Fitting a nanobody to an IclR-ED domain

An arginine sits on a loop of our target, an IclR-ED domain-containing protein from Nocardioidaceae, offering a positive charge beside a patch of largely hydrophobic helices. The binder is a nanobody, numbered sequentially here rather than by an antibody scheme.

Target sequence: MHSPVGRRLPAYSTALGRAILAEHPADVREALVPDAIDPITTHTVTERDAVLAIIDKAADLGYAAESDESCIGVRCFGVALPFARPAIDGLSVAVPMSRLDGAREDFIIETLLSVKARLSMEFAHSVR

Starting nanobody: EVQLVESGGGLVQAGGSLRLSCVASGIQFSMQTHAWYRQPPGNERDWVATINNDAEYAADSVKGRFTVSRDNAKNTLYLQMNSLEPEDTATYYCWDTEFYIWGQGTLVTVSS

Modelled complex:
Amino acid sequence: MHSPVGRRLPAYSTALGRAILAEHPADVREALVPDAIDPITTHTVTERDAVLAIIDKAADLGYAAESDESCIGVRCFGVALPFARPAIDGLSVAVPMSRLDGAREDFIIETLLSVKARLSMEFAHSVR
Amino acid sequence: EVQLVESGGGLVQAGGSLRLSCVASGIQFSMQTHAWYRQPPGNERDWVATINNDAEYAADSVKGRFTVSRDNAKNTLYLQMNSLEPEDTATYYCWDTEFYIWGQGTLVTVSS
Repeated sequence: MHSPVGRRLPAYSTALGRAILAEHPADVREALVPDAIDPITTHTVTERDAVLAIIDKAADLGYAAESDESCIGVRCFGVALPFARPAIDGLSVAVPMSRLDGAREDFIIETLLSVKARLSMEFAHSVR
Repeated sequence: EVQLVESGGGLVQAGGSLRLSCVASGIQFSMQTHAWYRQPPGNERDWVATINNDAEYAADSVKGRFTVSRDNAKNTLYLQMNSLEPEDTATYYCWDTEFYIWGQGTLVTVSS
């Protein structure tokens, strides 16, 4: 179960949210990550500087991933969508780690990045 | 159903003030992070100000002029805008970092 009904999943603690935040300038990310981070699980990263470093890495990679932080035994992947600048939406995939291997992980990441790239091209042609 | 509704925009002369409101429904605002953004006509959406527990952050362009606050009893986020300039003309949006939602925005027009 990825989240209980009615439970909030803050952007700075999820793969999806971190991917969205990674599309913001670094000083804005710092304003959006609080000092006091409530854990979702016992594995949730709660040190603010560590969270910011994870978001910085997501900016370099074009996607974010996390294991066990939002749901024990689950690995999540996320990318931001290009429908606004800075990004306000994203796509995510959550997979039980028991069903995940390196090839499946690579396929998920490549698929998410391909969707992001395709939508970025289509958005640039159709809107501005 | 989760919604954010911005209001309080309008036409104001340079030097004037406005207070924007963002009312949430379907969720309860927390003490975590909530933010205001703005989109000037023909331009990209820019960050304006954030409230994070009791801490307040503002973009350099509005620092000292805009103040963000929150009233959890009314489930409302506020943006007090003082000393408005024509460059502040934009549609203003609030954003909830926990549910990834935006309102439809409220237009502020500052005339010289």

That arginine is the target's Arg8, and it forms a salt bridge with Glu98 in the nanobody's CDR3 loop. The binder's Trp95 and Tyr100 lie against the helices, while its framework reaches the target's His24 and Arg85. All structures and binding effects here come from computation, not measurement. Each round mutates the working design, the best so far, and is compared with it.

How does T50S/E98I change predicted affinity for the target?

Result: It probably lowers it. In CDR2, Ser50 swaps threonine's packing against the target's Ala31 for a hydrogen bond to that residue's backbone. Ile98 touches the target's Arg8 and Pro10 but cannot form the salt bridge. The lost charge is a plausible cause, though the mutations are not separated. Both are dropped.

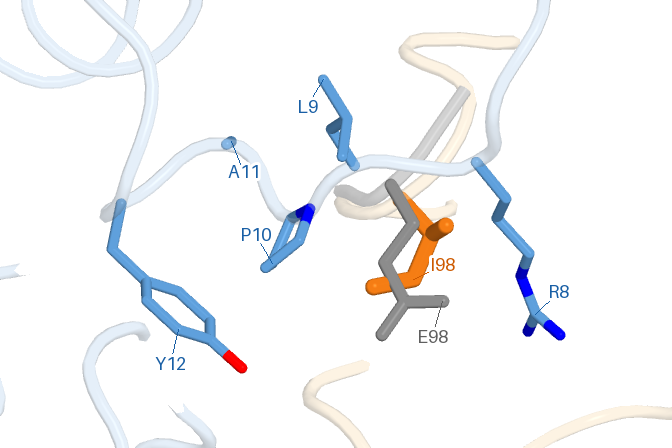
E98I near the target's Arg8 and Pro10, with the old side chain gray, the new one orange and target residues blue. Only one of the repeated predictions is pictured each time, with dashes for its possible hydrogen bonds; the text follows the consensus of the predictions, so the two can differ.

Is the T97L/E98D variant predicted to bind more tightly than the working design?

Result: Yes, far more tightly. Leu97 keeps threonine's backbone hydrogen bond to the target's Ala11 and adds hydrophobic contact with Ala11 and Leu32, although the binder's Thr33 and Trp95 let go of Leu32. The shorter Asp98 retains the salt bridge and gains hydrogen bonds to the target's Tyr12 and Leu9 backbone. Either mutation could drive the gain, and both enter the working design.

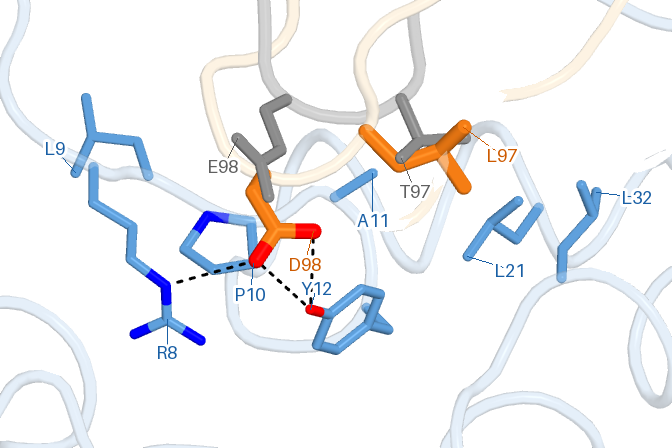
T97L/E98D with the target's Arg8, Leu9, Ala11, Tyr12 and Leu32.

Quick check on L97I: predicted gain, loss or wash?

Result: A large loss. Isoleucine keeps the backbone bond but leans on the target's Tyr12 instead of Leu32, and the binder's Tyr100 loses the target's Ile20. The side chains are isomers, so shape seems to matter: branching next to the backbone may spoil the reach toward Leu32. Leucine stays.

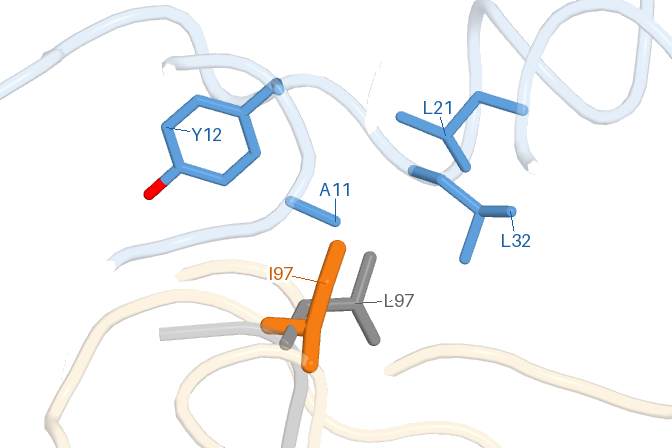
L97I among the target's Ala11, Tyr12, Leu21 and Leu32.

How should Y57F fare against the working design?

Result: It probably underperforms. With or without its hydroxyl, this CDR2 ring rests on the target's Ala31, so local contacts do not explain the drop. Farther off, CDR3 loses contact with the target's His2, Ser3 and Ile20, perhaps through a subtle reseating. Tyrosine stays.

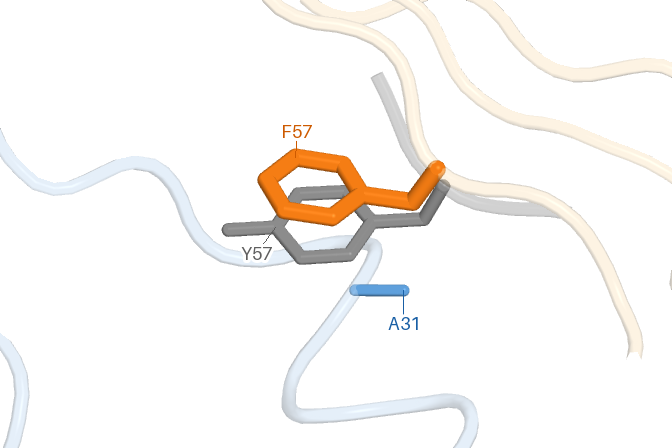
Y57F beside the target's Ala31.

Is the nanobody expected to be a worse binder after D54G?

Result: Yes, worse. Neither residue at this CDR2 position makes steady contact with the target in these models. Glycine may loosen the loop, and CDR3 does lose contacts with the target's His2, Ser3 and Gly6, but the link is uncertain. Aspartate stays.

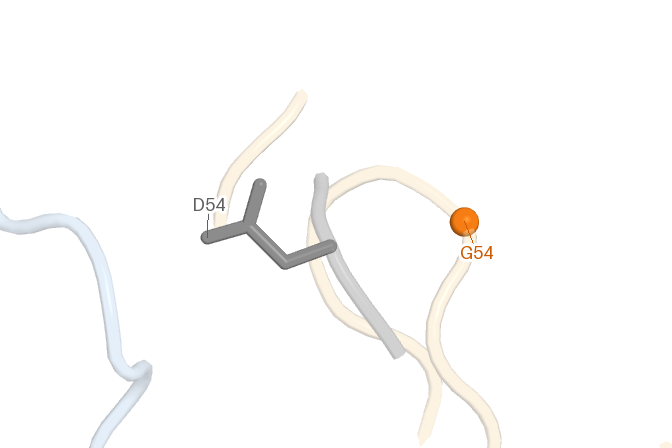
D54G, with the old binder laid onto the new pose and no target residue close enough to draw.

What does L97Y/I101H do to predicted affinity?

Result: It probably lowers it sharply. Leu97 had been nestled against the target's Ala11 and Leu32, and Ile101 against His2. The variant cannot be placed reliably, so its contacts are unknown. A tyrosine ring may be too bulky at 97, but the histidine could also contribute. Neither is kept.

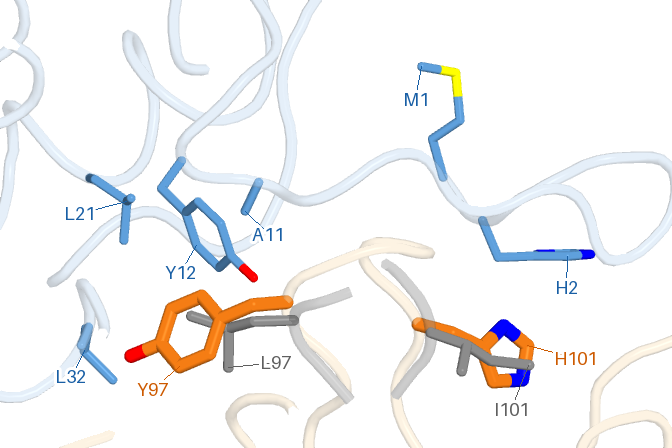
L97Y/I101H laid onto the earlier pose, near the target's His2, Ala11 and Leu32.

Should the F99V variant hold the target more tightly than the working design?

Result: No, it is predicted to bind far less tightly. Phe99 lies along the target's Gly6, Arg7 and Arg8 and makes a backbone hydrogen bond with Ser3. Valine has no lasting contact, and its CDR3 neighbors lose the target's His2. Whether the missing ring or valine's own branched shape is responsible, this round cannot say. The mutation is discarded.

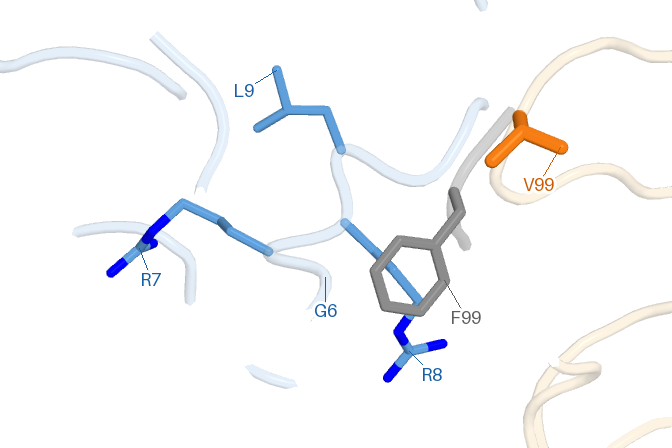
F99V alongside the target's Gly6, Arg7 and Arg8.

Is A35I/L97Y a predicted gain, loss or wash?

Result: A large loss. Ala35, in CDR1, only grazes the target's Leu32, which Leu97 also touches. Enlarging both may crowd that spot, and again no trustworthy pose emerges. Tyr97 is common to both unplaced variants, making it the suspect without isolating it. The working design stands.

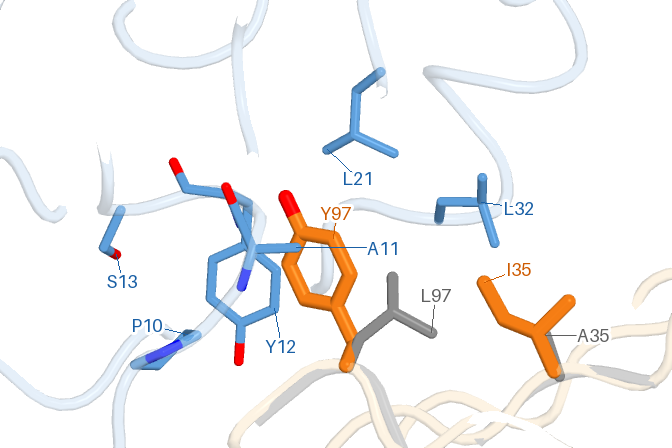
A35I/L97Y laid onto the earlier pose, around the target's Ala11, Tyr12 and Leu32.

How is Y100L expected to compare with the working design?

Result: It probably outperforms it. Tyr100 had been touching the target's Met1, His2, Ala11 and Ile20. Leucine gives up the chain's tip and settles against Ala11, Leu16, Gly17 and Ile20. This nonpolar patch seems to suit a compact hydrocarbon better than a hydroxyl-tipped ring. Leu100 is carried forward.

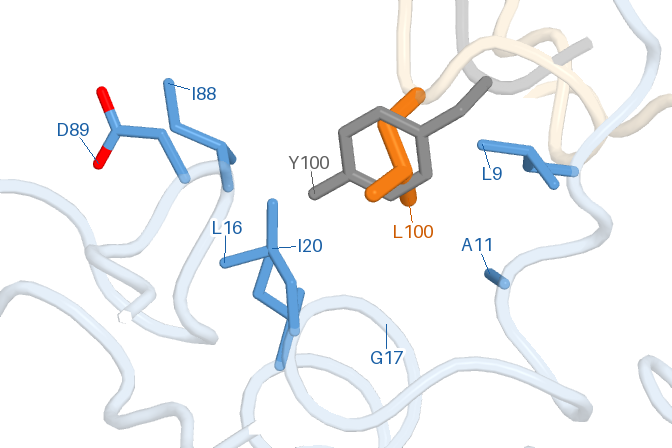
Y100L against the target's Ala11, Leu16, Gly17 and Ile20.

Does A58Y/F99S make for a worse binder in the predictions?

Result: No, it binds about the same. Position 58 in CDR2 has no steady target contact as either residue. Ser99 gives up the ring's contacts with the target's Gly6, Arg7 and Arg8. So the ring looks dispensable here, unless Tyr58 compensates. Valine's poor showing may reflect its shape or the earlier Tyr100 background. Neither mutation is adopted.

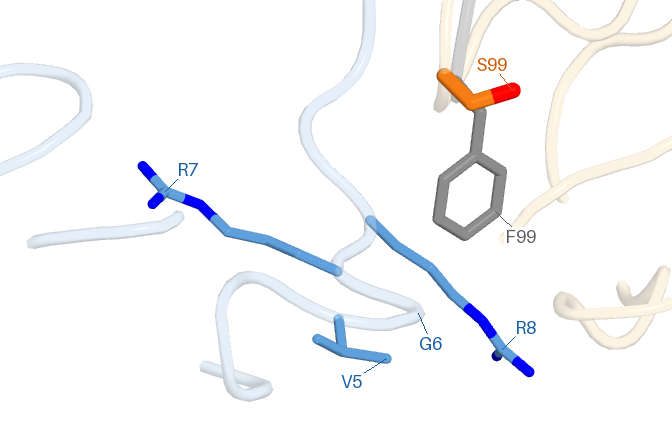
F99S near the target's Gly6, Arg7 and Arg8.

How does T50E shift predicted affinity?

Result: It probably cuts it steeply. Thr50 sits against the target's Ala31 and Leu32, whereas the glutamate variant finds no dependable pose. A longer, charged side chain would plausibly be hard to bury against those nonpolar residues. Threonine stays.

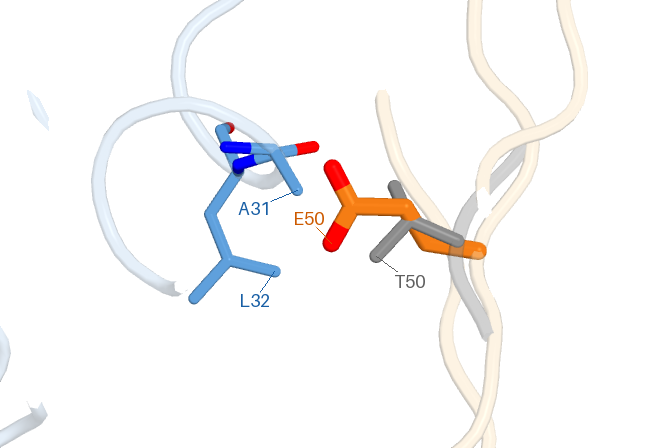
T50E laid onto the earlier pose, beside the target's Ala31 and Leu32.

Is I27W/D98K expected to bind more tightly than the working design?

Result: No, far less tightly. Position 27 in CDR1 makes no steady target contact before or after. Lys98 loses aspartate's salt bridge to the target's Arg8 and backbone bond to Leu9, merely brushing that loop as the pose shifts. Repulsion between lysine and arginine is a likely reason, though Trp27 is not tested alone. Both are dropped.

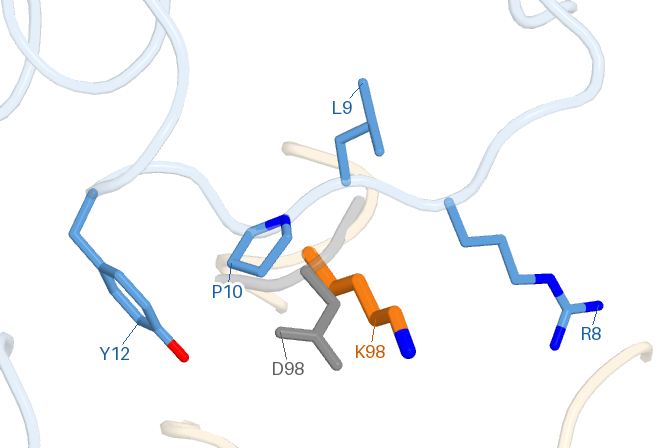
D98K facing the target's Arg8, Leu9 and Pro10.

Quick check on G26Y/D98I: do the models show a gain, loss or wash?

Result: A loss. Tyr26 in CDR1, like the glycine before it, has no stable hold on the target. Ile98 rests on the target's Arg8 and Pro10, without the salt bridge or the Leu9 backbone bond. Every variant lacking an acid at 98 has fallen behind, albeit always with a second mutation. The working design is unchanged.

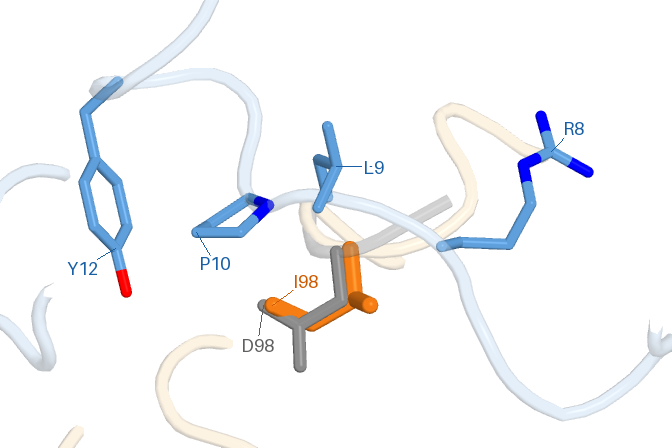
D98I next to the target's Arg8, Leu9 and Pro10.

How does L97M/F99W measure up to the working design in the models?

Result: It probably underperforms by a wide margin. Met97 keeps leucine's contacts and adds the target's Leu21, while Trp99 covers the same stretch as phenylalanine. Elsewhere, the binder's Thr50 loses the target's Ala31, and Trp95 loses His24. The larger side chains may nudge the interface apart, but the contacts give no clear explanation. Neither is retained.

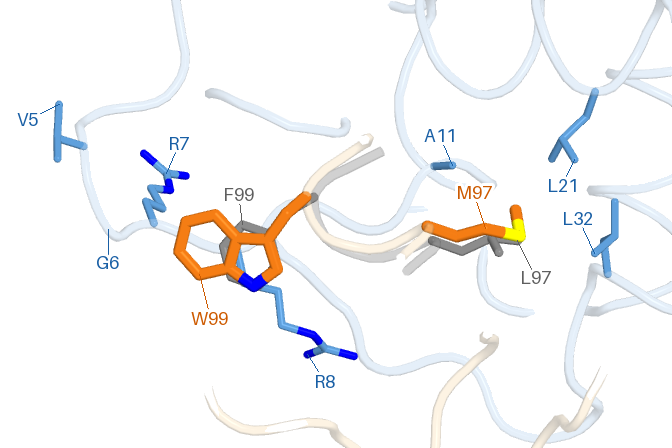
L97M/F99W with the target's Gly6, Arg7, Arg8, Ala11, Leu21 and Leu32.

Is the predicted binding worse after L100V?

Result: Yes, far worse. Valine still touches the target's Ala11 but loses Leu16, Gly17 and Ile20. One carbon shorter than leucine, it apparently cannot fill the patch. Leucine stays.

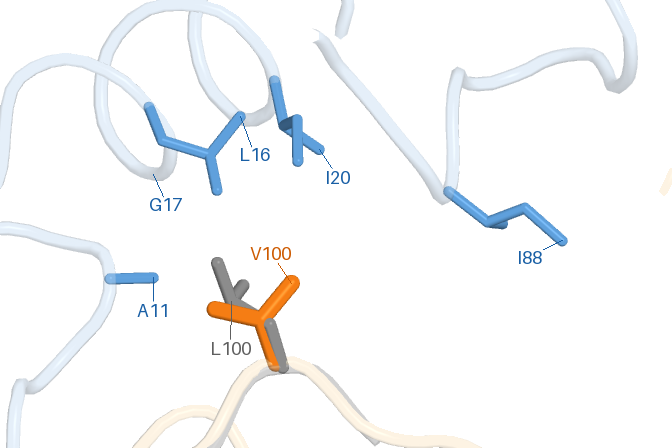
L100V by the target's Ala11, Leu16, Gly17 and Ile20.

How does H34L/F99S change predicted affinity?

Result: It probably raises it. Position 34 in CDR1 has no steady target contact as histidine or leucine. Ser99 again leaves the target's Gly6, Arg7 and Arg8, and the binder's Asp98 loses its backbone bond to the target's Leu9. These contacts do not explain the gain. Leu34 might help shape the nanobody itself, but it is never tested alone. Both mutations are carried forward.

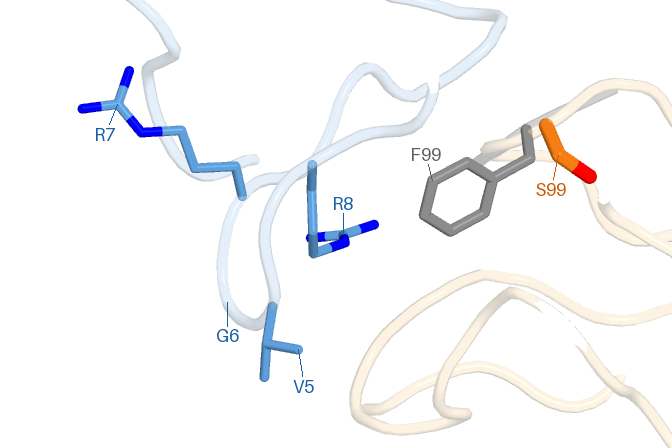
F99S beside the target's Gly6, Arg7 and Arg8.

Is the D54N/L97K variant predicted to bind more tightly than the working design?

Result: No, far less tightly. By now Asp54 hydrogen bonds to the backbone of the target's Asp35 and Ala36, despite Asp35's like charge. Asparagine could ease that repulsion, but lysine brings a charge to where Leu97 meets the target's Ala11 and Leu32. That seems the likelier problem, though without a reliable pose it remains a guess. Both are dropped.

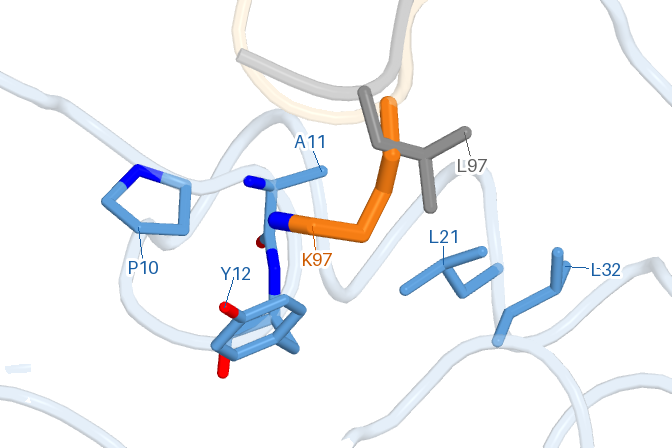
L97K laid onto the earlier pose, near the target's Ala11, Tyr12 and Leu32.

The best design overall carries H34L/T97L/E98D/F99S/Y100L. It is predicted to bind far better than the starting nanobody, with a confidently modelled interface.

Final nanobody: EVQLVESGGGLVQAGGSLRLSCVASGIQFSMQTLAWYRQPPGNERDWVATINNDAEYAADSVKGRFTVSRDNAKNTLYLQMNSLEPEDTATYYCWDLDSLIWGQGTLVTVSS

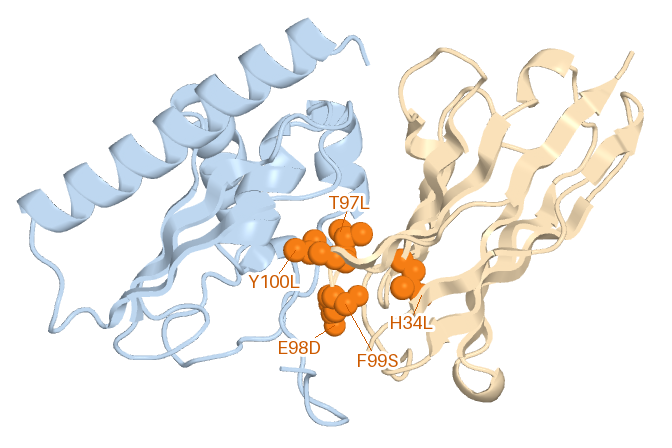
The final complex, with the target pale blue, the binder pale orange and side chains that differ from the start as orange spheres.

So what does this target want? The predictions favor leucine at binder position 97, against the target's Ala11 and Leu32, and leucine at 100, against Ala11, Leu16, Gly17 and Ile20. Between them they favor an acid at 98, here aspartate, paired with the target's Arg8. Position 99 can do without its ring, and serine works there alongside Leu34. In CDR2, they favor keeping Thr50 and Tyr57 on the target's Ala31, along with Asp54.

The binder's Trp47, Trp95 and Trp102 add hydrophobic packing, its Tyr37 hydrogen bonds to the target's His24, and its Glu44 pairs with the target's Arg85, though none of these is varied.

The predictions most clearly disfavor isoleucine at 97, valine at 99 or 100, and glutamate at 50. From paired mutations, they also argue against tyrosine or lysine at 97 and against losing the acid at 98. On this surface, a side chain's exact shape appears to matter as much as its hydrophobicity.